User: The target is large ribosomal subunit protein eL33 from the DPANN group.

Target sequence: MKARIVSFRRSRRRQNTKQVILKVENVDSKDKTKDLIGKEMIWKSPSGKEIKGKVSNFHGNSGAVRVILSKGVPGQAIGEEVELK

Starting nanobody, numbered sequentially: QVQLVESGGGLVQAGGSLRLSCAASGSILELLQMGWYRQAPGKQRELVAVIESRGYTTYADSVEGRSTISSDNAKNTVYLQLSSLKPEDTAVYYCNAKYVGRSDYFTLYHYWGQGTQVTVSS

Co-folded model of the target and the binder:
Amino acid sequence: MKARIVSFRRSRRRQNTKQVILKVENVDSKDKTKDLIGKEMIWKSPSGKEIKGKVSNFHGNSGAVRVILSKGVPGQAIGEEVELK
Amino acid sequence: QVQLVESGGGLVQAGGSLRLSCAASGSILELLQMGWYRQAPGKQRELVAVIESRGYTTYADSVEGRSTISSDNAKNTVYLQLSSLKPEDTAVYYCNAKYVGRSDYFTLYHYWGQGTQVTVSS
């Protein structure tokens, strides 16, 4: 299923590039996010390097989810489409 | 459609400073990110700095410590302050903006400015 990276998760006064917020296609409520917990995303850099992450929790009430990544992704990853498996 | 209008480029001596501006036209789309990329002759376009709509910033290693990106959301404008300029900063600088639809977040609308030349003489 398809998702879009829409922001980095806020932590106090510092950016946390290891945690991103995804908007998931056709998922518009918190209840619809329950089956997404634990799904994997992979981000590919322009050079072909892969950074993996897992959906850790819902985010808000409108169907967004939080992903914890193995490494931080660069700022240009905002707006990229990814697949959840 | 969104139009991006860049200003502030030009010729500057090494060690000098420049401030680039990019104003975006109004839109019914939701802004995710704005910022700046650059392309030197014979090289690929590379990130310089971006700021996302919630204020998070990202800088390329080559300009970290000597650049600041900021935004004025009331004017739909982002600014890039470059200091301690080097000849290798010579490039065309492109404003970039990423938008999505307000309700679906799947259609990405990706806009580029026309570019502004920055030339740093030794």
């Amino acid at each position: 299923m398809k998702a879009r990276i829409v922001s980095f998760r806020r932590s106090r006064r510092r950016q946390n590039t290891k945690q991103v917020i995804l908007k998931v296609e056709n998922v518009d409520s918190k209840d619809k996010t329950k089956d997404l917990i634990g799904k994997e995303m992979i981000w590919k850099s322009p050079s072909g390097k892969e950074i993996k992450g897992k959906v850790s929790n819902f985010h808000g009430n409108s169907g967004a989810v939080r992903v914890i990544l193995s490494k931080g992704v660069p700022g240009q990853a905002i707006g990229e489409e990814v697949e959840l498996k | 459609q969104v139009q991006l209008v860049e200003s502030g480029g030009g010729l500057v001596q090494a060690g000098g400073s420049l401030r680039l501006s990019c104003a975006a036209s109004g839109s019914i789309l939701e802004l995710l990110q704005m910022g700046w990329y650059r392309q030197a002759p014979g090289k690929q376009r590379e990130l310089v700095a971006v700021i996302e709509s919630r204020g998070y910033t990202t800088y390329a290693d080559s300009v970290e410590g000597r650049s600041t990106i900021s935004s004025d959301n009331a004017k739909n404008t982002v600014y890039l302050q470059l200091s301690s300029l080097k000849p290798e900063d010579t490039a065309v600088y492109y404003c970039n903006a990423k938008y999505v639809g307000r309700s679906d977040y799947f259609t990405l609308y990706h806009y580029w400015g026309q570019g502004t030349q920055v030339t740093v003489s030794s």

Reply: All structures and outcomes here are computed predictions, with no experimental check behind them.

User: The first edit is E52→W, in the nanobody's CDR2. The glutamate only grazes the target's F8 and I78. How does it fare?

Reply: It underperforms the starting design in silico by a wide margin, and no reliable binding mode emerges. Although the glutamate makes little contact, there may be no room here for a bulky indole ring.

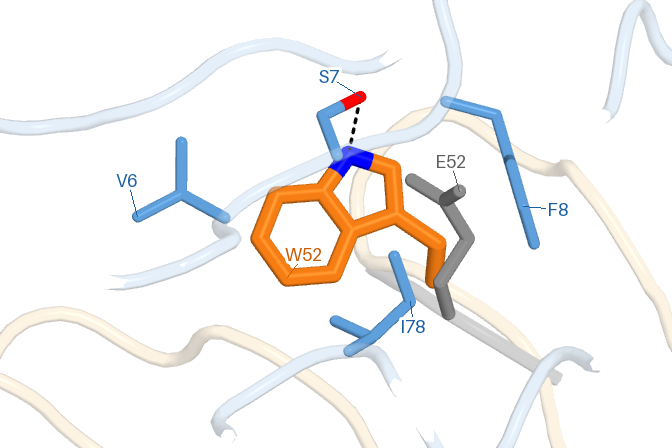
E52→W beside target residues S7, F8 and I78, with the old side chain gray, the new one orange and the target blue. Here and below, any dashes link polar atoms that lie close in one sampled model; the discussion ignores those that don't recur across predictions.

User: What about K98→L in CDR3? The lysine hydrogen-bonds to the target's backbone at Q76 and I78.

Reply: This variant underperforms in silico, and its position on the target is uncertain. Leucine cannot donate side-chain hydrogen bonds, so the likely cost is the link between the lysine's amino group and the backbone carbonyls.

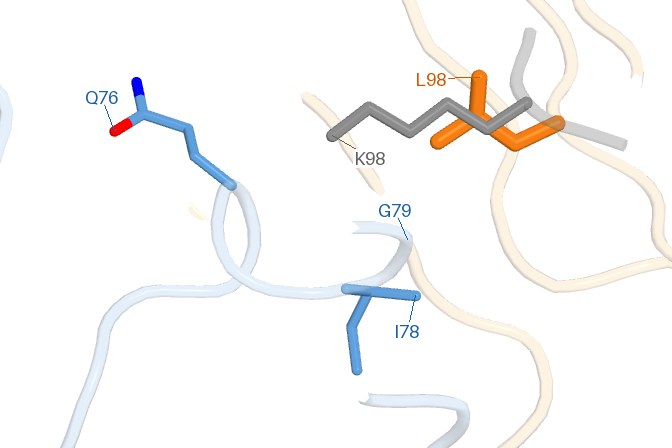
K98→L with target residues Q76, I78 and G79.

User: F106 in CDR3 rests against the target's K2, A3 and E25, and its backbone hydrogen-bonds to R4. What does F106→T do?

Reply: It underperforms the starting design in silico. The complex is too uncertain to read contacts from, but a short, branched threonine probably cannot cover the surface that phenylalanine reaches.

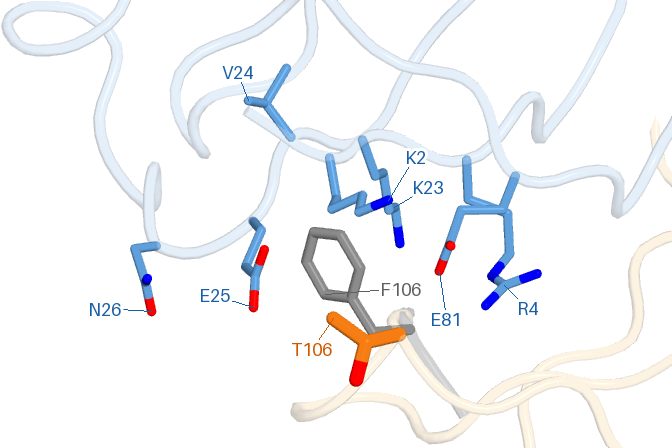
F106→T near target residues K2, R4 and E25.

User: Next is V50→R in CDR2, where the valine sits against the target's G75.

Reply: The arginine variant underperforms in silico and finds no well-defined placement. Glycine lets a partner come very close to the backbone, which plausibly suits a compact nonpolar group better than a long, charged one.

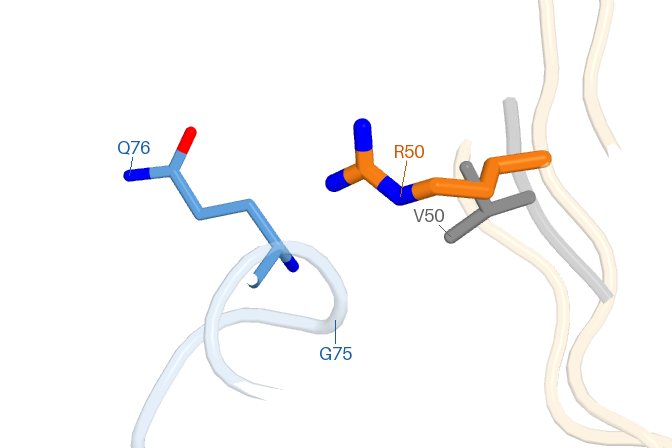
V50→R with target residues G75 and Q76.

User: In CDR1, L32 touches the target's V6 and I78. How does L32→R compare?

Reply: It underperforms heavily in silico, with no dependable model of the complex. Both target side chains are aliphatic, so arginine probably disrupts a snug hydrophobic fit with its extra length and its charge.

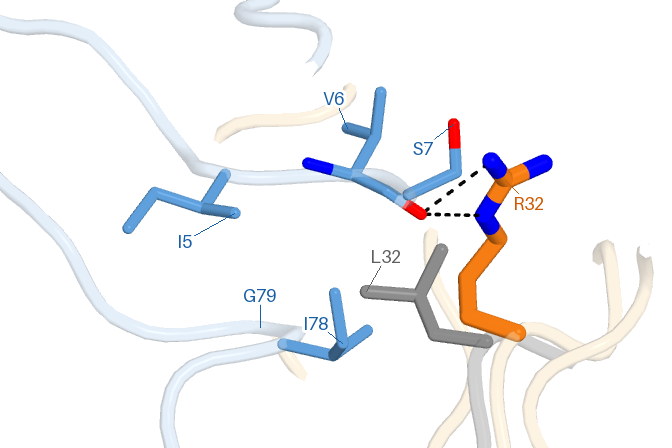
L32→R next to target residues V6 and I78.

User: And L108→W? This CDR3 leucine lies against the target's R4 and G79.

Reply: That variant also underperforms by a large margin in silico, and the prediction settles on no clear arrangement. Tryptophan may be the wrong size and shape for a spot so close to the target's backbone.

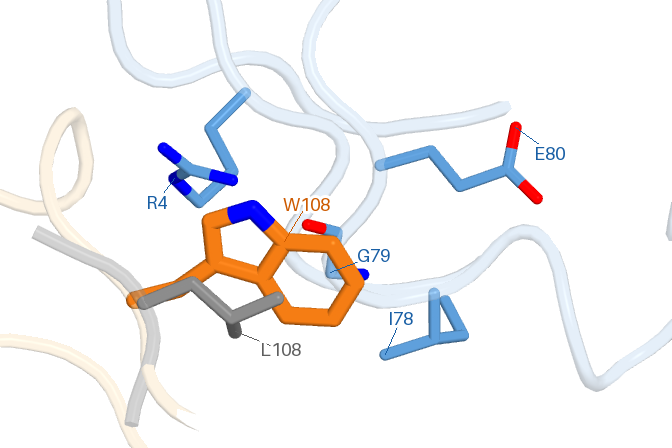
L108→W laid onto the earlier design's pose, with target residues R4, I78 and G79.

User: Back at the leucine that meets the target's V6 and I78, what happens with L32→Y?

Reply: In silico it greatly underperforms the starting design, again without a trustworthy pose. Tyrosine is uncharged, so charge alone cannot explain both results here. The site appears to prefer a modest aliphatic side chain to larger ones with polar tips.

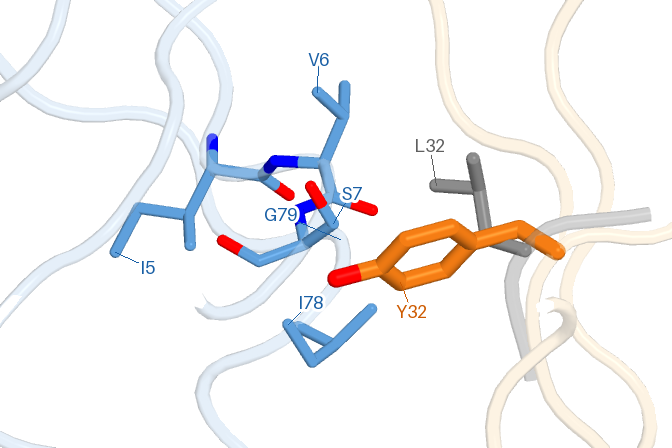
L32→Y laid onto the earlier design's pose, with target residues V6, S7 and I78.

User: L108→I swaps the leucine beside the target's R4 and G79 for its isomer. What is the result?

Reply: It underperforms sharply in silico, and the binding mode is unresolved. Size and hydrophobicity hardly change, which points to shape: isoleucine branches nearer the backbone and may disturb the fit or the loop. The leucine's contacts alone don't explain so large a drop.

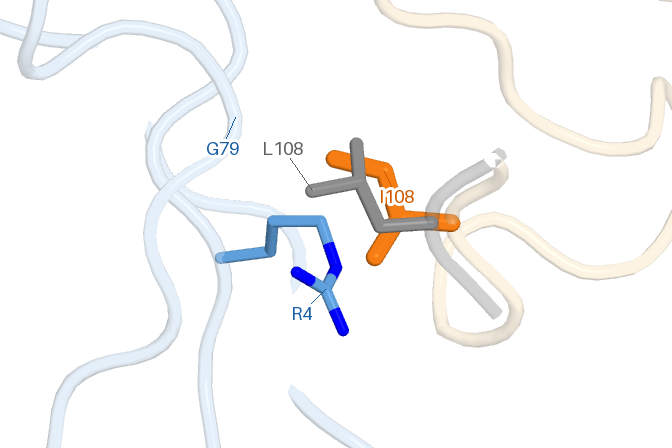
L108→I with target residues R4 and G79.

User: Y56 in CDR2 leans on the target's F8 and Q15. How does Y56→N do?

Reply: It outperforms the starting design in silico and becomes the working design. N56 still touches Q15 and now hydrogen-bonds to the backbone of F8. Elsewhere, the nanobody's framework residue L47 meets the target's G75, and E52 gains a hydrogen bond to the target's S7. The small amide probably lets CDR2 settle closer and pair with polar groups along that strand.

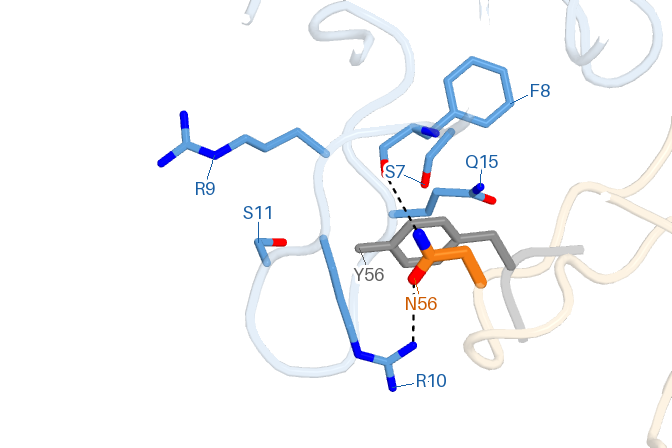
Y56→N among target residues S7, F8 and Q15.

User: In this working design, E52 touches the target's S7 and hydrogen-bonds to S7, Q15 and the F8 backbone. What does E52→Y give?

Reply: It underperforms the working design severely in silico, leaving no credible pose. Tyrosine is unlikely to reproduce the carboxylate's network of hydrogen bonds. As with tryptophan, the ring may also crowd the site.

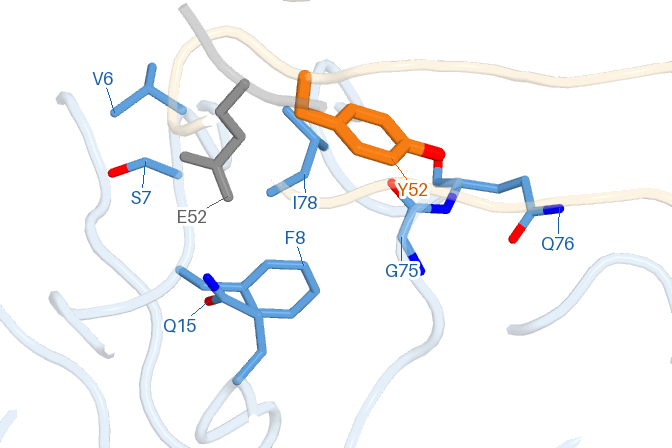
E52→Y with target residues S7, F8 and Q15.

User: T58 in CDR2 touches the target's G75 and hydrogen-bonds to Q15 through both side chain and backbone. What about T58→F?

Reply: It roughly ties with the working design in silico, so the edit is not kept. F58 lies across the target's T17, P74 and G75, but the bonds to Q15 are gone. The broader packing seems to offset the lost polar contacts.

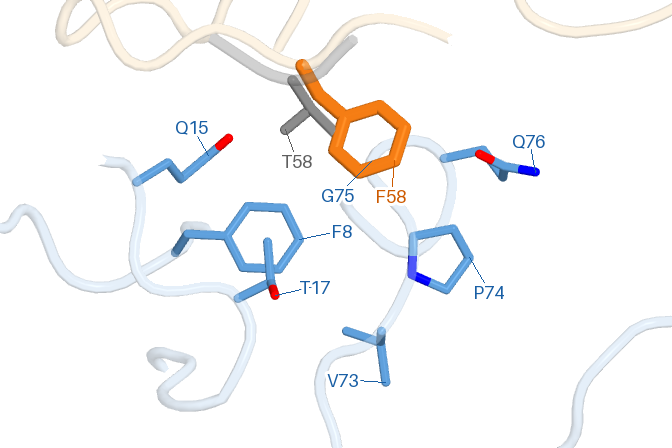
T58→F near target residues Q15, T17, P74 and G75.

User: Now F106→M. The phenylalanine currently touches the target's K2, A3, R4 and E25, with a backbone hydrogen bond to R4.

Reply: This variant outperforms the working design in silico and replaces it, carrying N56 along. M106 keeps the backbone bond and contacts A3, K23 and E25, while the neighbouring Y105 picks up contact with the target's V6. Given the threonine result, the position seems to need a long nonpolar side chain, and flexible methionine may follow the surface better than a rigid ring.

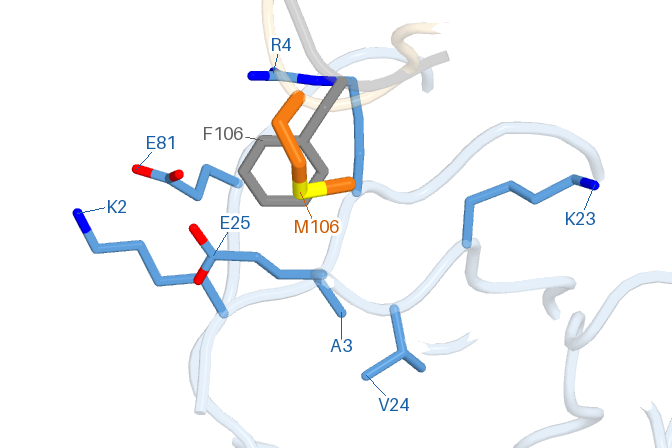
F106→M with target residues A3, R4, K23 and E25.

User: K98 still hydrogen-bonds to the target's backbone at Q76 and I78. How does K98→N fare?

Reply: By a wide margin, it underperforms the working design in silico, and its placement is unreliable. Asparagine can donate hydrogen bonds, but it is neutral and probably too short to reach those carbonyls.

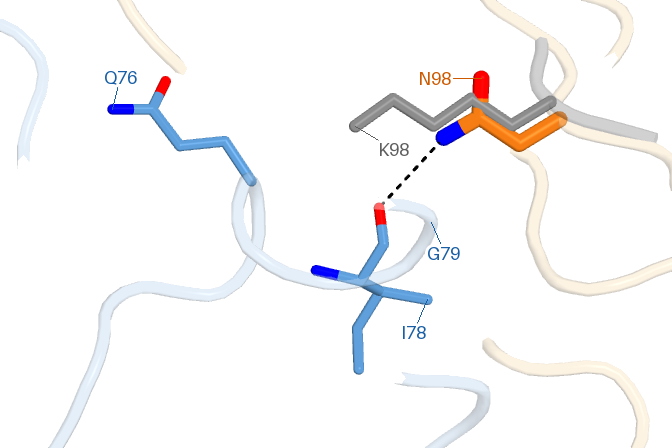
K98→N beside target residues Q76 and I78.

User: And K98→V, at the same lysine facing the target's Q76 and I78 backbone?

Reply: It too underperforms badly in silico, with no convincing complex. Valine offers neither reach nor a donor group. All three replacements suggest that this site depends on lysine's long arm and positively charged tip.

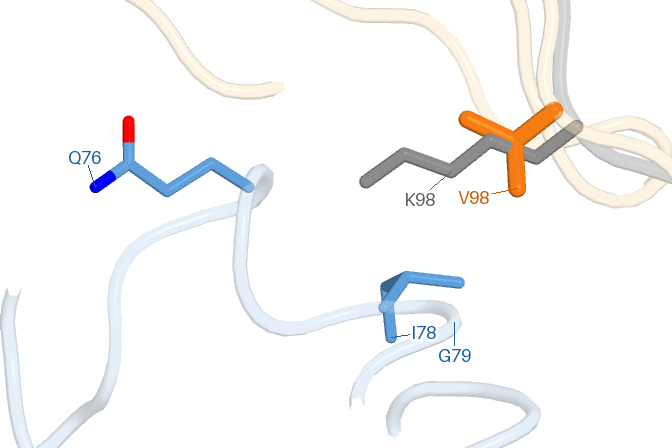
K98→V with target residues Q76, I78 and G79.

User: Y105 in CDR3 touches the target's V6 and K23, and its backbone hydrogen-bonds to R4. What does Y105→L do?

Reply: The leucine variant underperforms in silico. It retains the backbone bond and the K23 contact but loses V6, while M106 gains contact with the target's R4. A broad ring probably spans V6 and K23 in a way that leucine cannot.

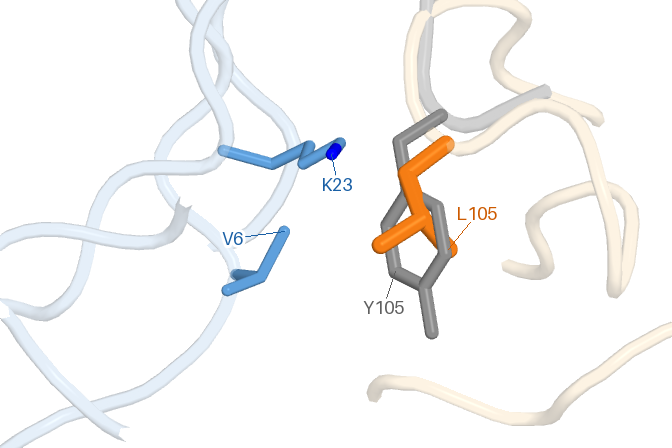
Y105→L with target residues V6 and K23.

User: What about Y105→F, for that same tyrosine lying on the target's V6 and K23?

Reply: In silico it performs about level with the working design, which keeps its tyrosine. F105 preserves the backbone bond to R4 and trades V6 for contacts with V24 and E25 alongside K23, and M106 reaches the target's E81. So V6 contact is not essential in itself, and the ring appears to matter more than the hydroxyl.

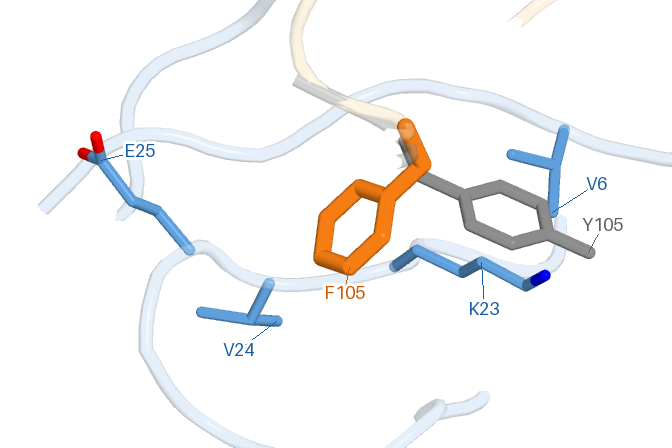
Y105→F among target residues V6, K23, V24 and E25.

User: In the working design, L108 rests on the target's G79. How does L108→D compare?

Reply: It underperforms steeply in silico, and no pose can be trusted. Aspartate gives up the nonpolar contact and may bring a negative charge near the target's E80 and E81. Since tryptophan and isoleucine also fare poorly, the common thread is probably the loss of leucine's particular shape.

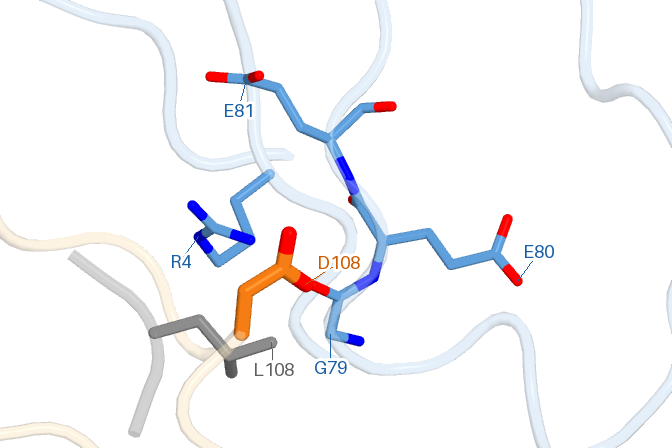
L108→D laid onto the earlier design's pose, with target residues R4, G79, E80 and E81.

User: T107 in CDR3 makes only glancing contact with the target's R4. What happens with T107→N?

Reply: The variant essentially matches the working design in silico and is not carried forward. N107 likewise just brushes R4, which suggests a peripheral position. Over in CDR2, E52 and T58 gain hydrogen bonds to the target's Q15 and N56 touches it, without any overall benefit.

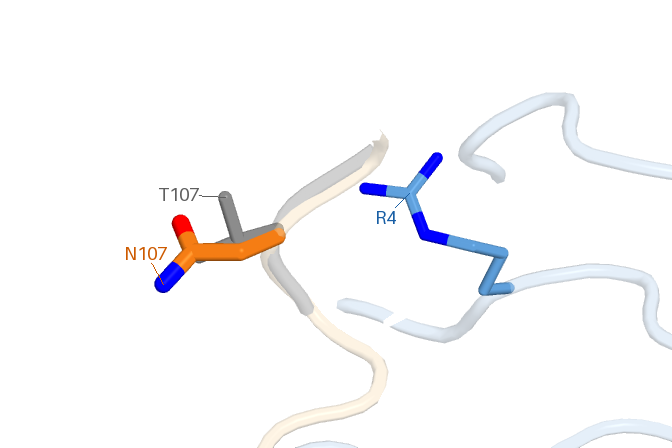
T107→N next to target residue R4.

User: T58 touches just the target's G75 in the working design. How does T58→Y do?

Reply: It outperforms the working design in silico, and the edit is kept. Y58 spreads over the target's Q15, T17, P74 and G75. Phenylalanine only broke even, so the hydroxyl end may help by extending toward polar Q15, although no hydrogen bond from it is predicted. The two were tested in different backgrounds, with M106 present only here, so that reading is tentative.

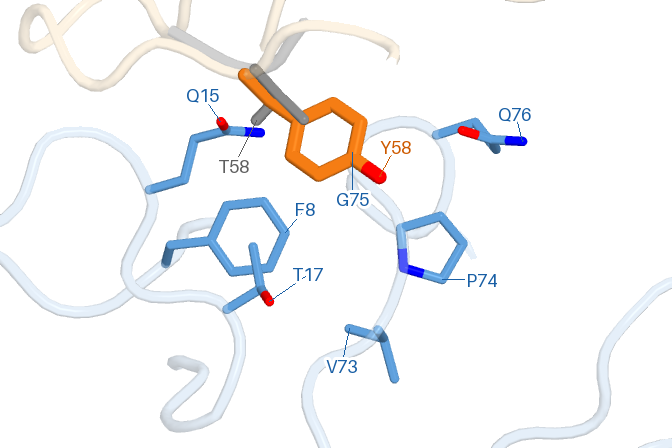
T58→Y with target residues Q15, T17, P74 and G75.

User: Which design is best overall?

Reply: The one carrying Y56→N + T58→Y + F106→M. It outperforms the starting design in silico by a large margin, and its interface is predicted with confidence.

Final sequence: QVQLVESGGGLVQAGGSLRLSCAASGSILELLQMGWYRQAPGKQRELVAVIESRGNTYYADSVEGRSTISSDNAKNTVYLQLSSLKPEDTAVYYCNAKYVGRSDYMTLYHYWGQGTQVTVSS

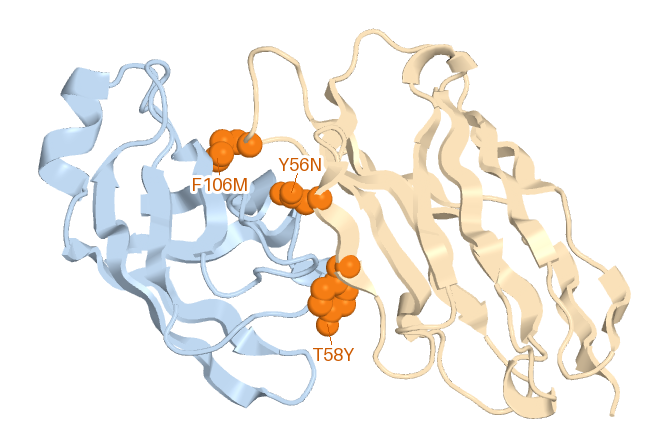
The whole final complex, with the target pale blue, the nanobody pale orange and the side chains that differ from the start as orange spheres.

User: What does this target want from a binder?

Reply: The predictions favor hydrogen bonds to its exposed backbone, surrounded by closely fitted packing. The nanobody's K98 reaches the backbone of the target's Q76 and I78, and Q33 that of G75. E52 and the small amide N56 pair with the target's F8 backbone, with E52 also bonding to S7. The backbones of Y105 and M106 engage the target's R4.

For packing, the predictions favor leucine at nanobody positions 32 and 108, against the target's V6 and G79 respectively, and compact valine at 50 against G75. They also favor an aromatic ring at 105, flexible methionine at 106, and tyrosine at 58 over the target's T17, P74 and G75. The nanobody's L47 adds contact with the target's G75 and Q76, and Y59 hydrogen-bonds to R14 and Q15, though neither these two nor Q33 is tested by an edit. Position 107 accepts threonine or asparagine.

The predictions disfavor large rings at 32, 52 and 108, arginine at 32 or 50, and shorter, neutral replacements for K98. Leucine at 105 and threonine at 106 are also best avoided, as are aspartate and even isoleucine at 108.